# Fitting a minibinder to RNA polymerase sigma-70

The target comes from bacterial RNA polymerase subunit sigma-70, a member of the protein family that directs the polymerase to promoters.

Target sequence: MDSRLDKIYKQHGKYVYNVALGMLRNRDDAQDVTQNVFIKLHNSLDSFRGDADIKTYLYRMAINSSIDYIRRQSTHRDKLEKMEPETTVSMPDNLSFYSFIDKLDDDHKAVLLLSEIGGFKYEEIAEILQTKTGTVKSRASRAIVKLRDILAKEVLK

Starting binder sequence: SKELLQKKIEDVLEILKRLRKQFREEYEEDEDDDDEDGWEEFAAVQDESIDEMAKKIREKLKQ

Co-folded model of the target and the binder:
């Protein structure tokens, strides 16, 4: 058994899952993404030198795999609003957050999830998303304003 | 139920406050450039209308 992989899973598995869940709004799909992310990590673990590189890699794969998943489903003939499987088990408080950001563009959603769930600074988010810090700051400001507007519309209806 | 919706709104309002705080802090940490475009983005996030909207949402949920 690879104890290094086990330690990394214990540290990050829940957060990787929750980021994917926020992107996909489906527990089975988020679990699939999480499993695939850690399978890929296992296959490349020896090429990493430090924990910071591993974190960037994990969350990059979580975001990229989630976006790929969304795109594949949106091109399927049976394309419809993805309905999250209902459950009565105790859930993270993030479920409300996920439903309110669901209408955001994937780029804005990713920034909010990495910030709120991942706890990353904007410079770290830029590294994960392979873009400029200024781009992340612009996406963050737009996402925050859009989230406010979505909340306001929900109350008024 | 109304109670469940109110809790959902309150949870997301707290997340919004954290996101706004992070944006403010990271904007202020960037001292290298007094970017005029960045000032517009900062003002949009820090606008008192965000706080006023949150207050209105909470007031409506109490009724």
């Amino acid at each position: 058994m690879d104890s290094r992989l086990d330690k990394i899973y214990k540290q990050h598995g829940k957060y990787v899952y929750n980021v994917a869940l926020g992107m996909l709004r489906n527990r089975d799909d988020a679990q699939d993404v999480t499993q695939n992310v850690f399978i890929k990590l296992h296959n490349s673990l020896d090429s990493f030198r430090g924990d910071a590189d591993i974190k960037t890699y994990l969350y990059r794969m979580a975001i990229n795999s989630s976006i790929d998943y969304i795109r594949r489903q949106s091109t399927h003939r049976d394309k419809l609003e993805k309905m999250e499987p209902e459950t009565t088990v105790s859930m993270p408080d993030n479920l409300s957050f996920y439903s309110f950001i669901d209408k955001l563009d994937d780029d804005h959603k990713a920034v909010l999830l990495l910030s709120e769930i991942g706890g990353f600074k904007y410079e770290e988010i830029a590294e994960i998303l392979q873009t400029k810090t200024g781009t992340v700051k612009s996406r963050a400001s737009r996402a925050i304003v859009k989230l406010r507007d979505i909340l306001a519309k929900e109350v008024l209806k | 139920s109304k109670e469940l919706l109110q809790k959902k709104i309150e949870d997301v309002l707290e997340i919004l406050k954290r996101l706004r705080k992070q944006f403010r802090e990271e904007y202020e940490e960037d001292e290298d450039d007094d970017d005029e475009d960045g000032w517009e983005e900062f003002a949009a996030v820090q606008d008192e209308s965000i706080d006023e909207m949150a207050k209105k949402i909470r007031e409506k949920l109490k009724q």

The site is mostly helical, with nonpolar target residues such as F97, F100, I144 and L151 alongside charged ones such as E116, K137 and R148. The 63-residue binder meets it with two helices. Every structure and binding effect described here is predicted by computation, not measured. Each variant is made from the running best and compared with it.

## 1. L19I

What follows from L19I, which moves a side-chain branch in helix 1?

Result: Computed binding goes down. Like leucine, isoleucine touches target L112 and I144, and it adds F97, but binder V12 loses target L147. Branching nearer the backbone may fit this nonpolar patch less well, despite the added contact.

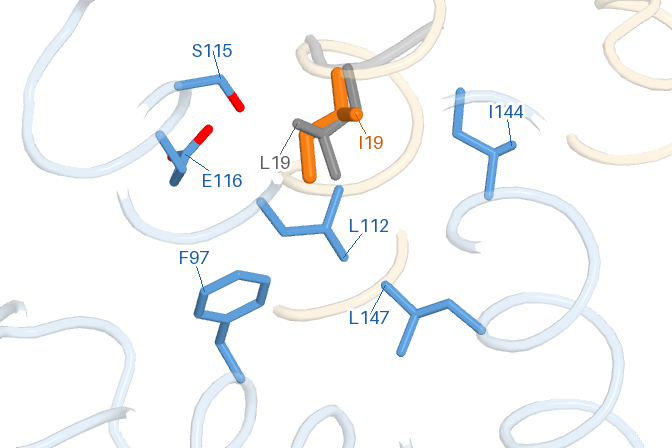
L19I near target F97, L112 and I144, with the old side chain gray, the new one orange and target residues blue. Only one of the repeated predictions is pictured each time, with dashes for its possible hydrogen bonds; the text follows the consensus of the predictions, so the two can differ.

## 2. E41R and I50L

How does helix 2 respond to E41R with I50L?

Result: Predicted affinity is about the same. Binder E41 hydrogen-bonds to target S138 and touches S141; arginine keeps only S141 and brings its positive charge near target R142. Either residue at binder position 50 rests against target R148. The hydrogen bond appears dispensable in this pairing.

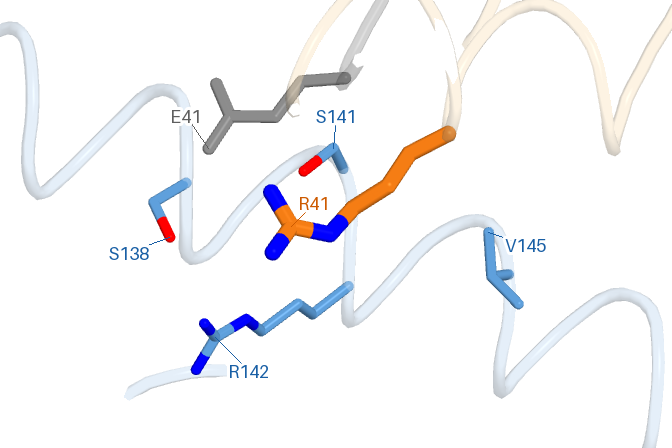
E41R beside target S138, S141 and R142.

## 3. K2R and E26N

What do K2R and E26N do at opposite ends of helix 1?

Result: The pair is predicted to be damaging. Binder position 2 has no lasting target contact either way. E26 lies against target K121 and Y122 and hydrogen-bonds to the Y122 backbone, whereas the shorter, neutral asparagine only touches Y122. That loss is the likelier cause, though it is not isolated.

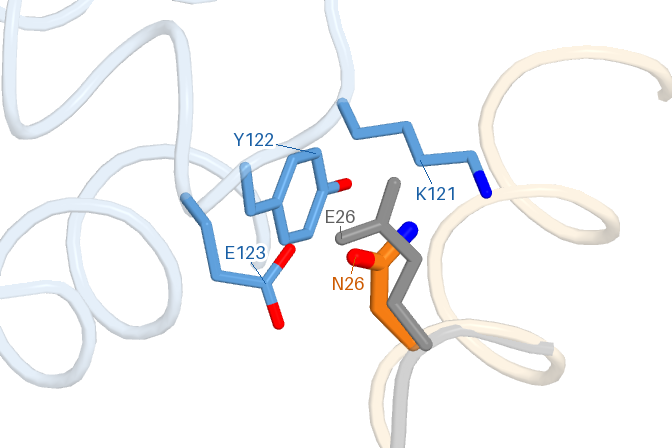
E26N with target K121, Y122 and E123.

## 4. E14L

Does E14L, trading charge for a nonpolar group in helix 1, matter?

Result: Computed binding holds steady. Neither side chain stays in touch with the target, so the leucine's nonpolar surface finds no partner there.

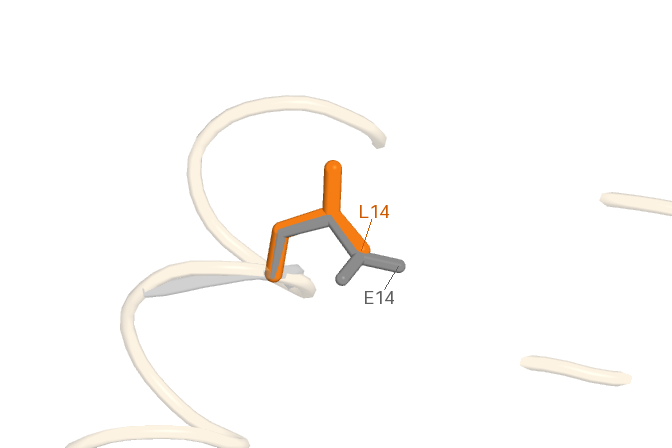
E14L, with no target residue close enough to draw.

## 5. I9V and F23W

What if I9V shrinks one helix 1 residue while F23W enlarges another?

Result: The mutations are predicted to be tolerated, without gain. Binder I9 only grazes the target, while valine settles against target V155. Tryptophan keeps phenylalanine's contacts with target Y122, A140, S141 and I144, and swaps packing on K137 for a hydrogen bond to its backbone. There seems to be room for a larger ring.

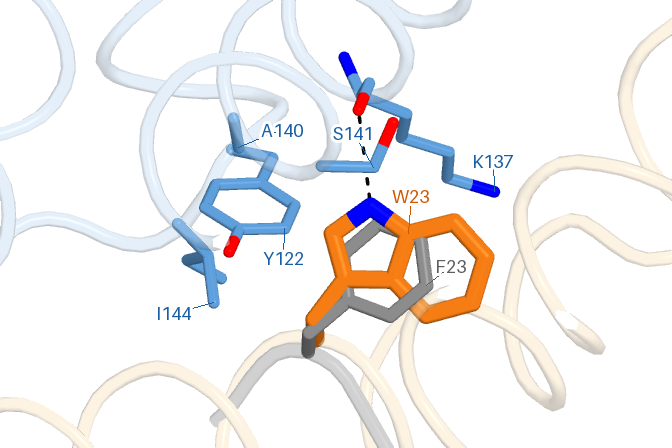
F23W among target Y122, K137, S141 and I144.

## 6. Q6L

What comes of Q6L, early in helix 1?

Result: Predicted affinity is higher, and this variant becomes the running best. Neither residue makes steady target contact. Elsewhere, binder I9 engages target L151, V12 reaches target F97, and K2 hydrogen-bonds to the target's K157 backbone. Leucine favors helices and may help seat this one, but that indirect effect is an inference.

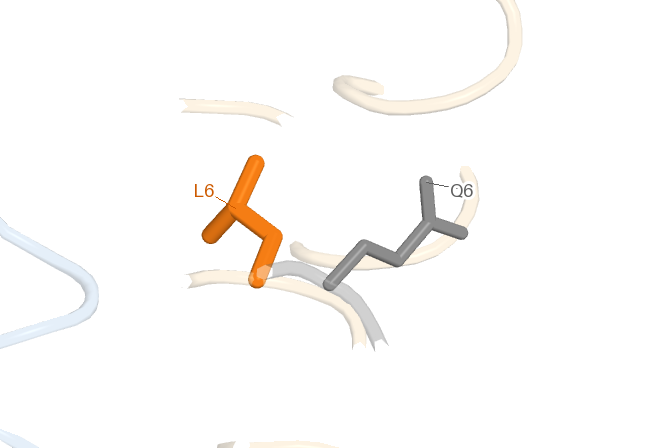
Q6L, with no target residue near enough to show.

## 7. V12T and R20L

How does helix 1 fare when V12T adds polarity and R20L removes charge?

Result: Computed binding goes up, and both mutations are carried forward. Threonine, similar in shape to valine, keeps target F97, F100, L147 and L151 but loses S96. Binder L20 packs against target I144, which arginine only brushed, and binder W39 and F42 reach target S141. Better nonpolar cover of I144 is plausible, but neither mutation is tested alone.

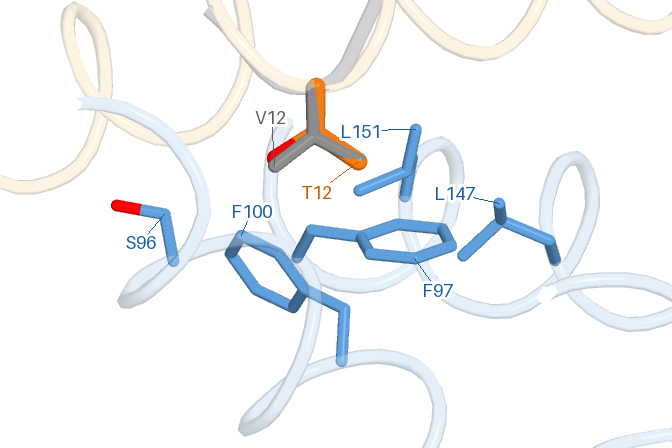
V12T amid target F97, F100, L147 and L151.

## 8. R18Q and Q22R

What happens when R18Q and Q22R move a positive charge along helix 1?

Result: Predicted affinity hardly moves. Binder position 18 loses its salt bridge to target E116. Arginine at 22 keeps glutamine's hydrogen bond to the target's F120 backbone, but neither its bond to S115 nor its Y122 contact. Polar contacts may be worth little when water can replace them.

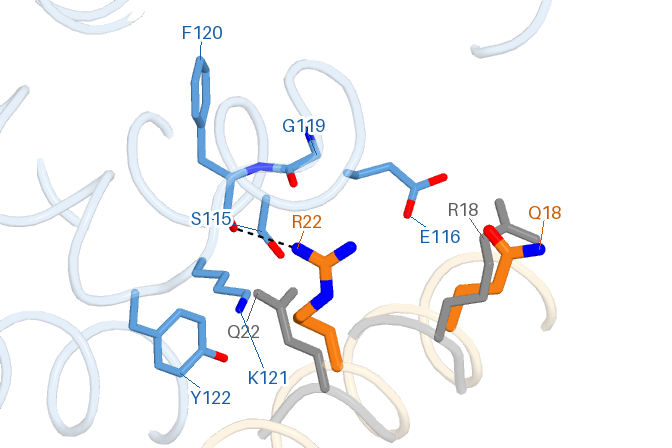
R18Q and Q22R near target S115, E116, F120 and Y122.

## 9. I9L and I15V

Do two conservative helix 1 mutations, I9L and I15V, shift anything?

Result: Computed binding is essentially unchanged. Binder position 9 still meets target F100, L151, E154 and V155, and position 15 still meets target F97 and E116. Similar aliphatic side chains apparently serve equally well.

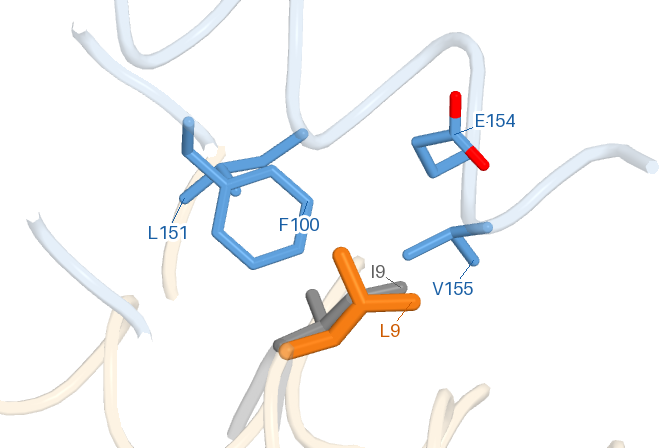
I9L facing target F100, L151, E154 and V155.

## 10. L16F and L20R

What about L16F with L20R, which restores the original arginine in helix 1?

Result: Predicted affinity is far lower. Phenylalanine keeps leucine's contacts with target I144, L147 and R148 and adds L151, but binder I9 loses target L151 and T12 loses target L147. Arginine again only skims target I144. The ring may crowd its neighbors, and the reversal may cost packing; their shares are unknown.

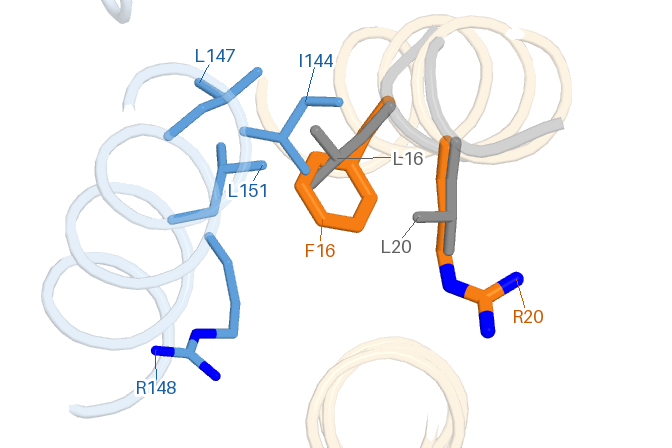
L16F and L20R against target I144, L147, R148 and L151.

## 11. I15V

What does I15V do alone?

Result: It is predicted to be neutral. Valine reaches target F97 and E116 just as isoleucine does, so the extra carbon seems unnecessary. This suggests that variant 9 hides no large opposing effects.

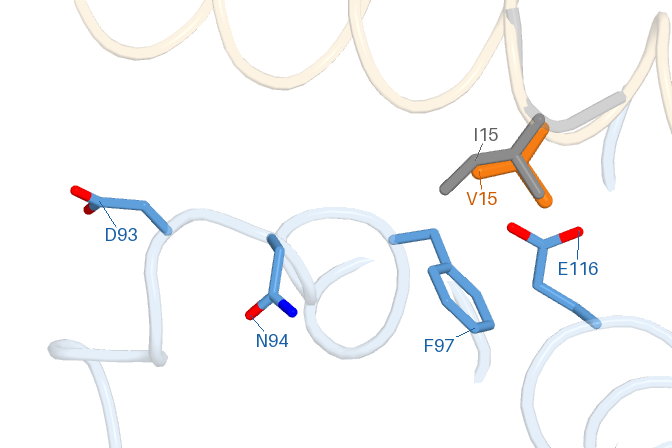
I15V beside target F97 and E116.

## 12. T12S and K56L

How do T12S in helix 1 and K56L in helix 2 play out?

Result: Computed binding stays level. Without threonine's methyl group, serine keeps target F100 and L151 but loses F97 and L147. Leucine touches target V155 as lysine did. Position 12 seems to accept a smaller residue, unless the leucine compensates.

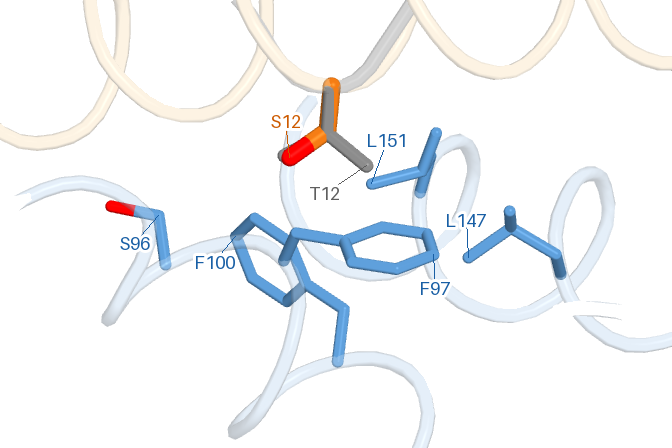
T12S near target F97, F100, L147 and L151.

## 13. T12Y and E26M

What is the effect of T12Y with E26M, both in helix 1?

Result: Computed binding goes down sharply. Tyrosine keeps target F100 and L151 but trades F97 and L147 for S99 and E154, and the binder shifts on the target. The ring probably cannot fit where small residues do. Methionine, like asparagine earlier, loses target K121 and the hydrogen bond to the Y122 backbone, so both mutations may contribute.

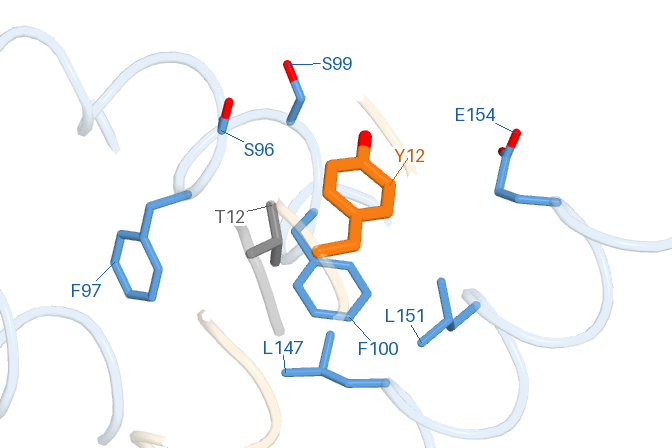
T12Y with target F97, S99, F100, L151 and E154.

## 14. F23D and I57T

What if F23D and I57T put a polar residue into each helix?

Result: This variant is predicted to be severely damaging. Aspartate hydrogen-bonds to target Y122 and S141 and still touches I144, but loses phenylalanine's K137 contact. Threonine scarcely reaches target V155, where isoleucine packed, and binder L20 loses target I144. The new bonds may not repay the cost of shielding a charge from water and giving up nonpolar packing.

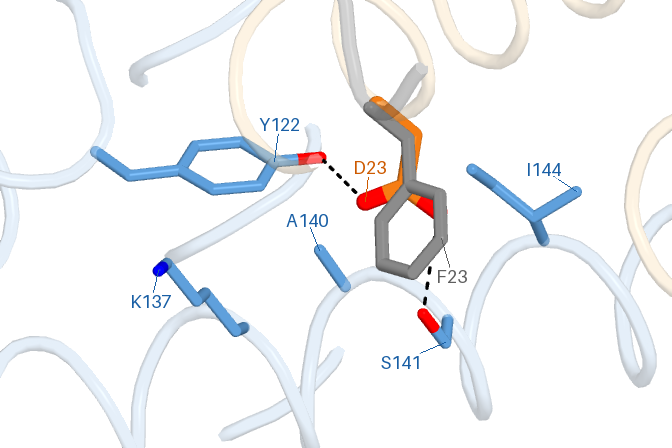
F23D among target Y122, K137, S141 and I144.

## 15. F23L and A43I

Where do F23L in helix 1 and A43I in helix 2 lead?

Result: The pair is predicted to be advantageous and joins the running best. Leucine keeps phenylalanine's contacts with target Y122, S141 and I144, though not K137, so a ring appears unnecessary. Binder position 43 has no persistent target contact either way, and binder E26 loses target K121. The contacts do not explain the gain or assign it to either mutation.

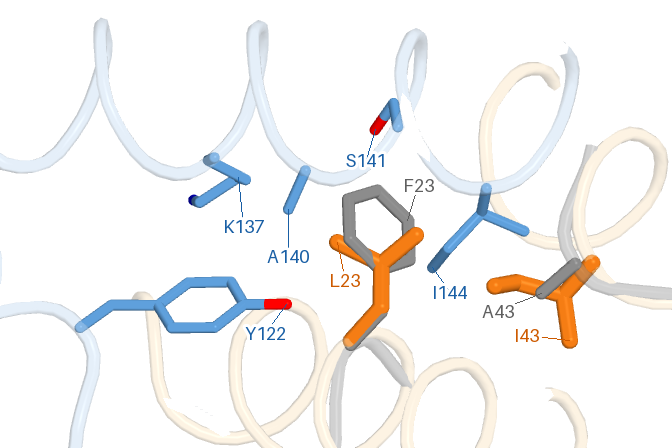
F23L near target Y122, S141 and I144.

## 16. R18Y and M53Y

How does a tyrosine in each helix, R18Y with M53Y, fare?

Result: Predicted affinity is lower. Binder Y18 forfeits the salt bridge to target E116. Flexible M53 spans target R148, L151 and A152, whereas tyrosine meets only A152. Binder Q22 also loses target Y122 and its hydrogen bond to the F120 backbone. Variant 8 tolerates losing the salt bridge, so these other losses are likelier causes.

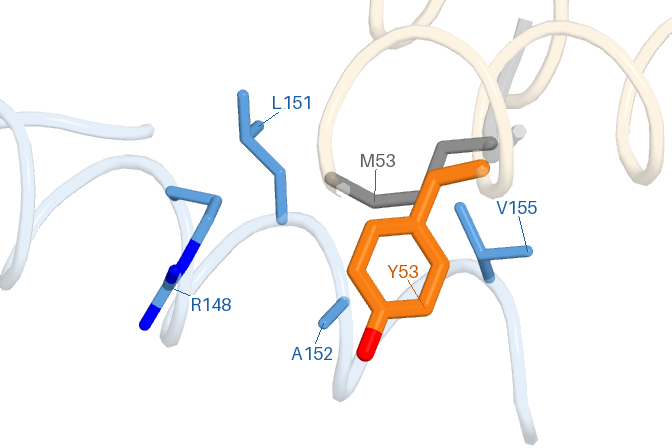
M53Y beside target R148, L151 and A152.

## 17. L5A and I9L

What do L5A and I9L do near the start of helix 1?

Result: Computed binding is much as before. Binder L5 only grazes target F100 and E154, and alanine has no steady contact. Leucine at 9 keeps target F100, E154 and V155 but loses L151. This end of the helix appears forgiving of modest nonpolar changes.

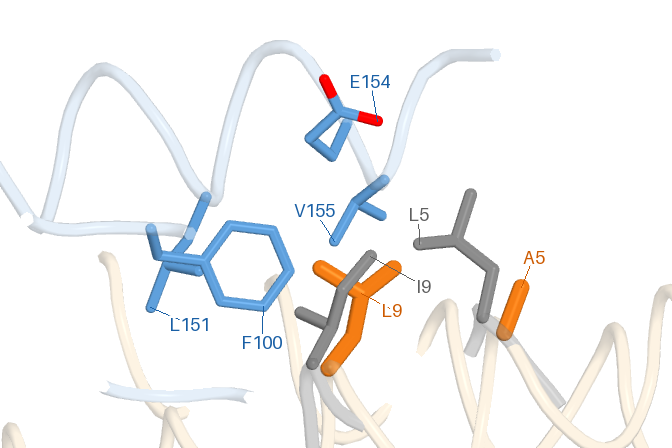
L5A and I9L near target F100, L151, E154 and V155.

## What the target wants

The overall best is variant 15, carrying Q6L, V12T, R20L, F23L and A43I. Its predicted affinity is far higher than the starting binder's, and its interface is modelled with confidence.

Final sequence: SKELLLKKIEDTLEILKRLLKQLREEYEEDEDDDDEDGWEEFIAVQDESIDEMAKKIREKLKQ

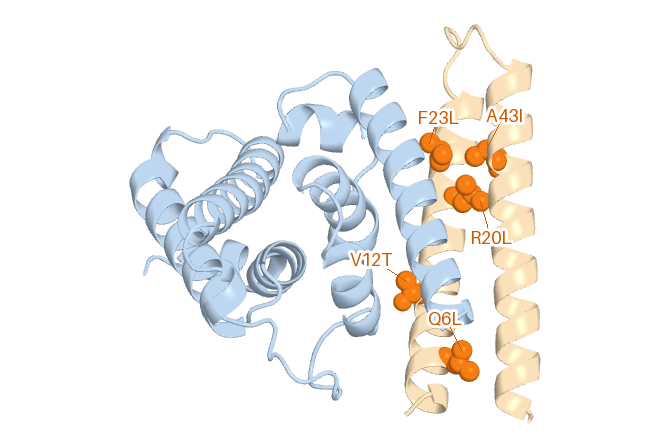
The final complex, with the target pale blue, the binder pale orange and side chains that differ from the start as orange spheres.

The predictions favor a largely aliphatic face on binder helix 1. Positions 9 and 15 accept modest aliphatic variation, while position 12 suits a small residue against target F100 and L151. Leucines at 16, 19, 20 and 23 surround target I144, although position 23 also accommodates aromatic rings. On helix 2, M53 and I57 extend the packing to target L151, A152 and V155.

Among polar contacts, the predictions favor keeping binder E26 bonded to the target's Y122 backbone, and perhaps Q22 to the F120 backbone. The salt bridge from binder R18 to target E116 looks more negotiable. Leucine at binder position 6 helps without steady target contact.

Isoleucine at 19 is disfavored on its own. Rings at 12, 16 or 53, aspartate at 23, threonine at 57 and a return to arginine at 20 are also best avoided, though those warnings rest on paired mutations.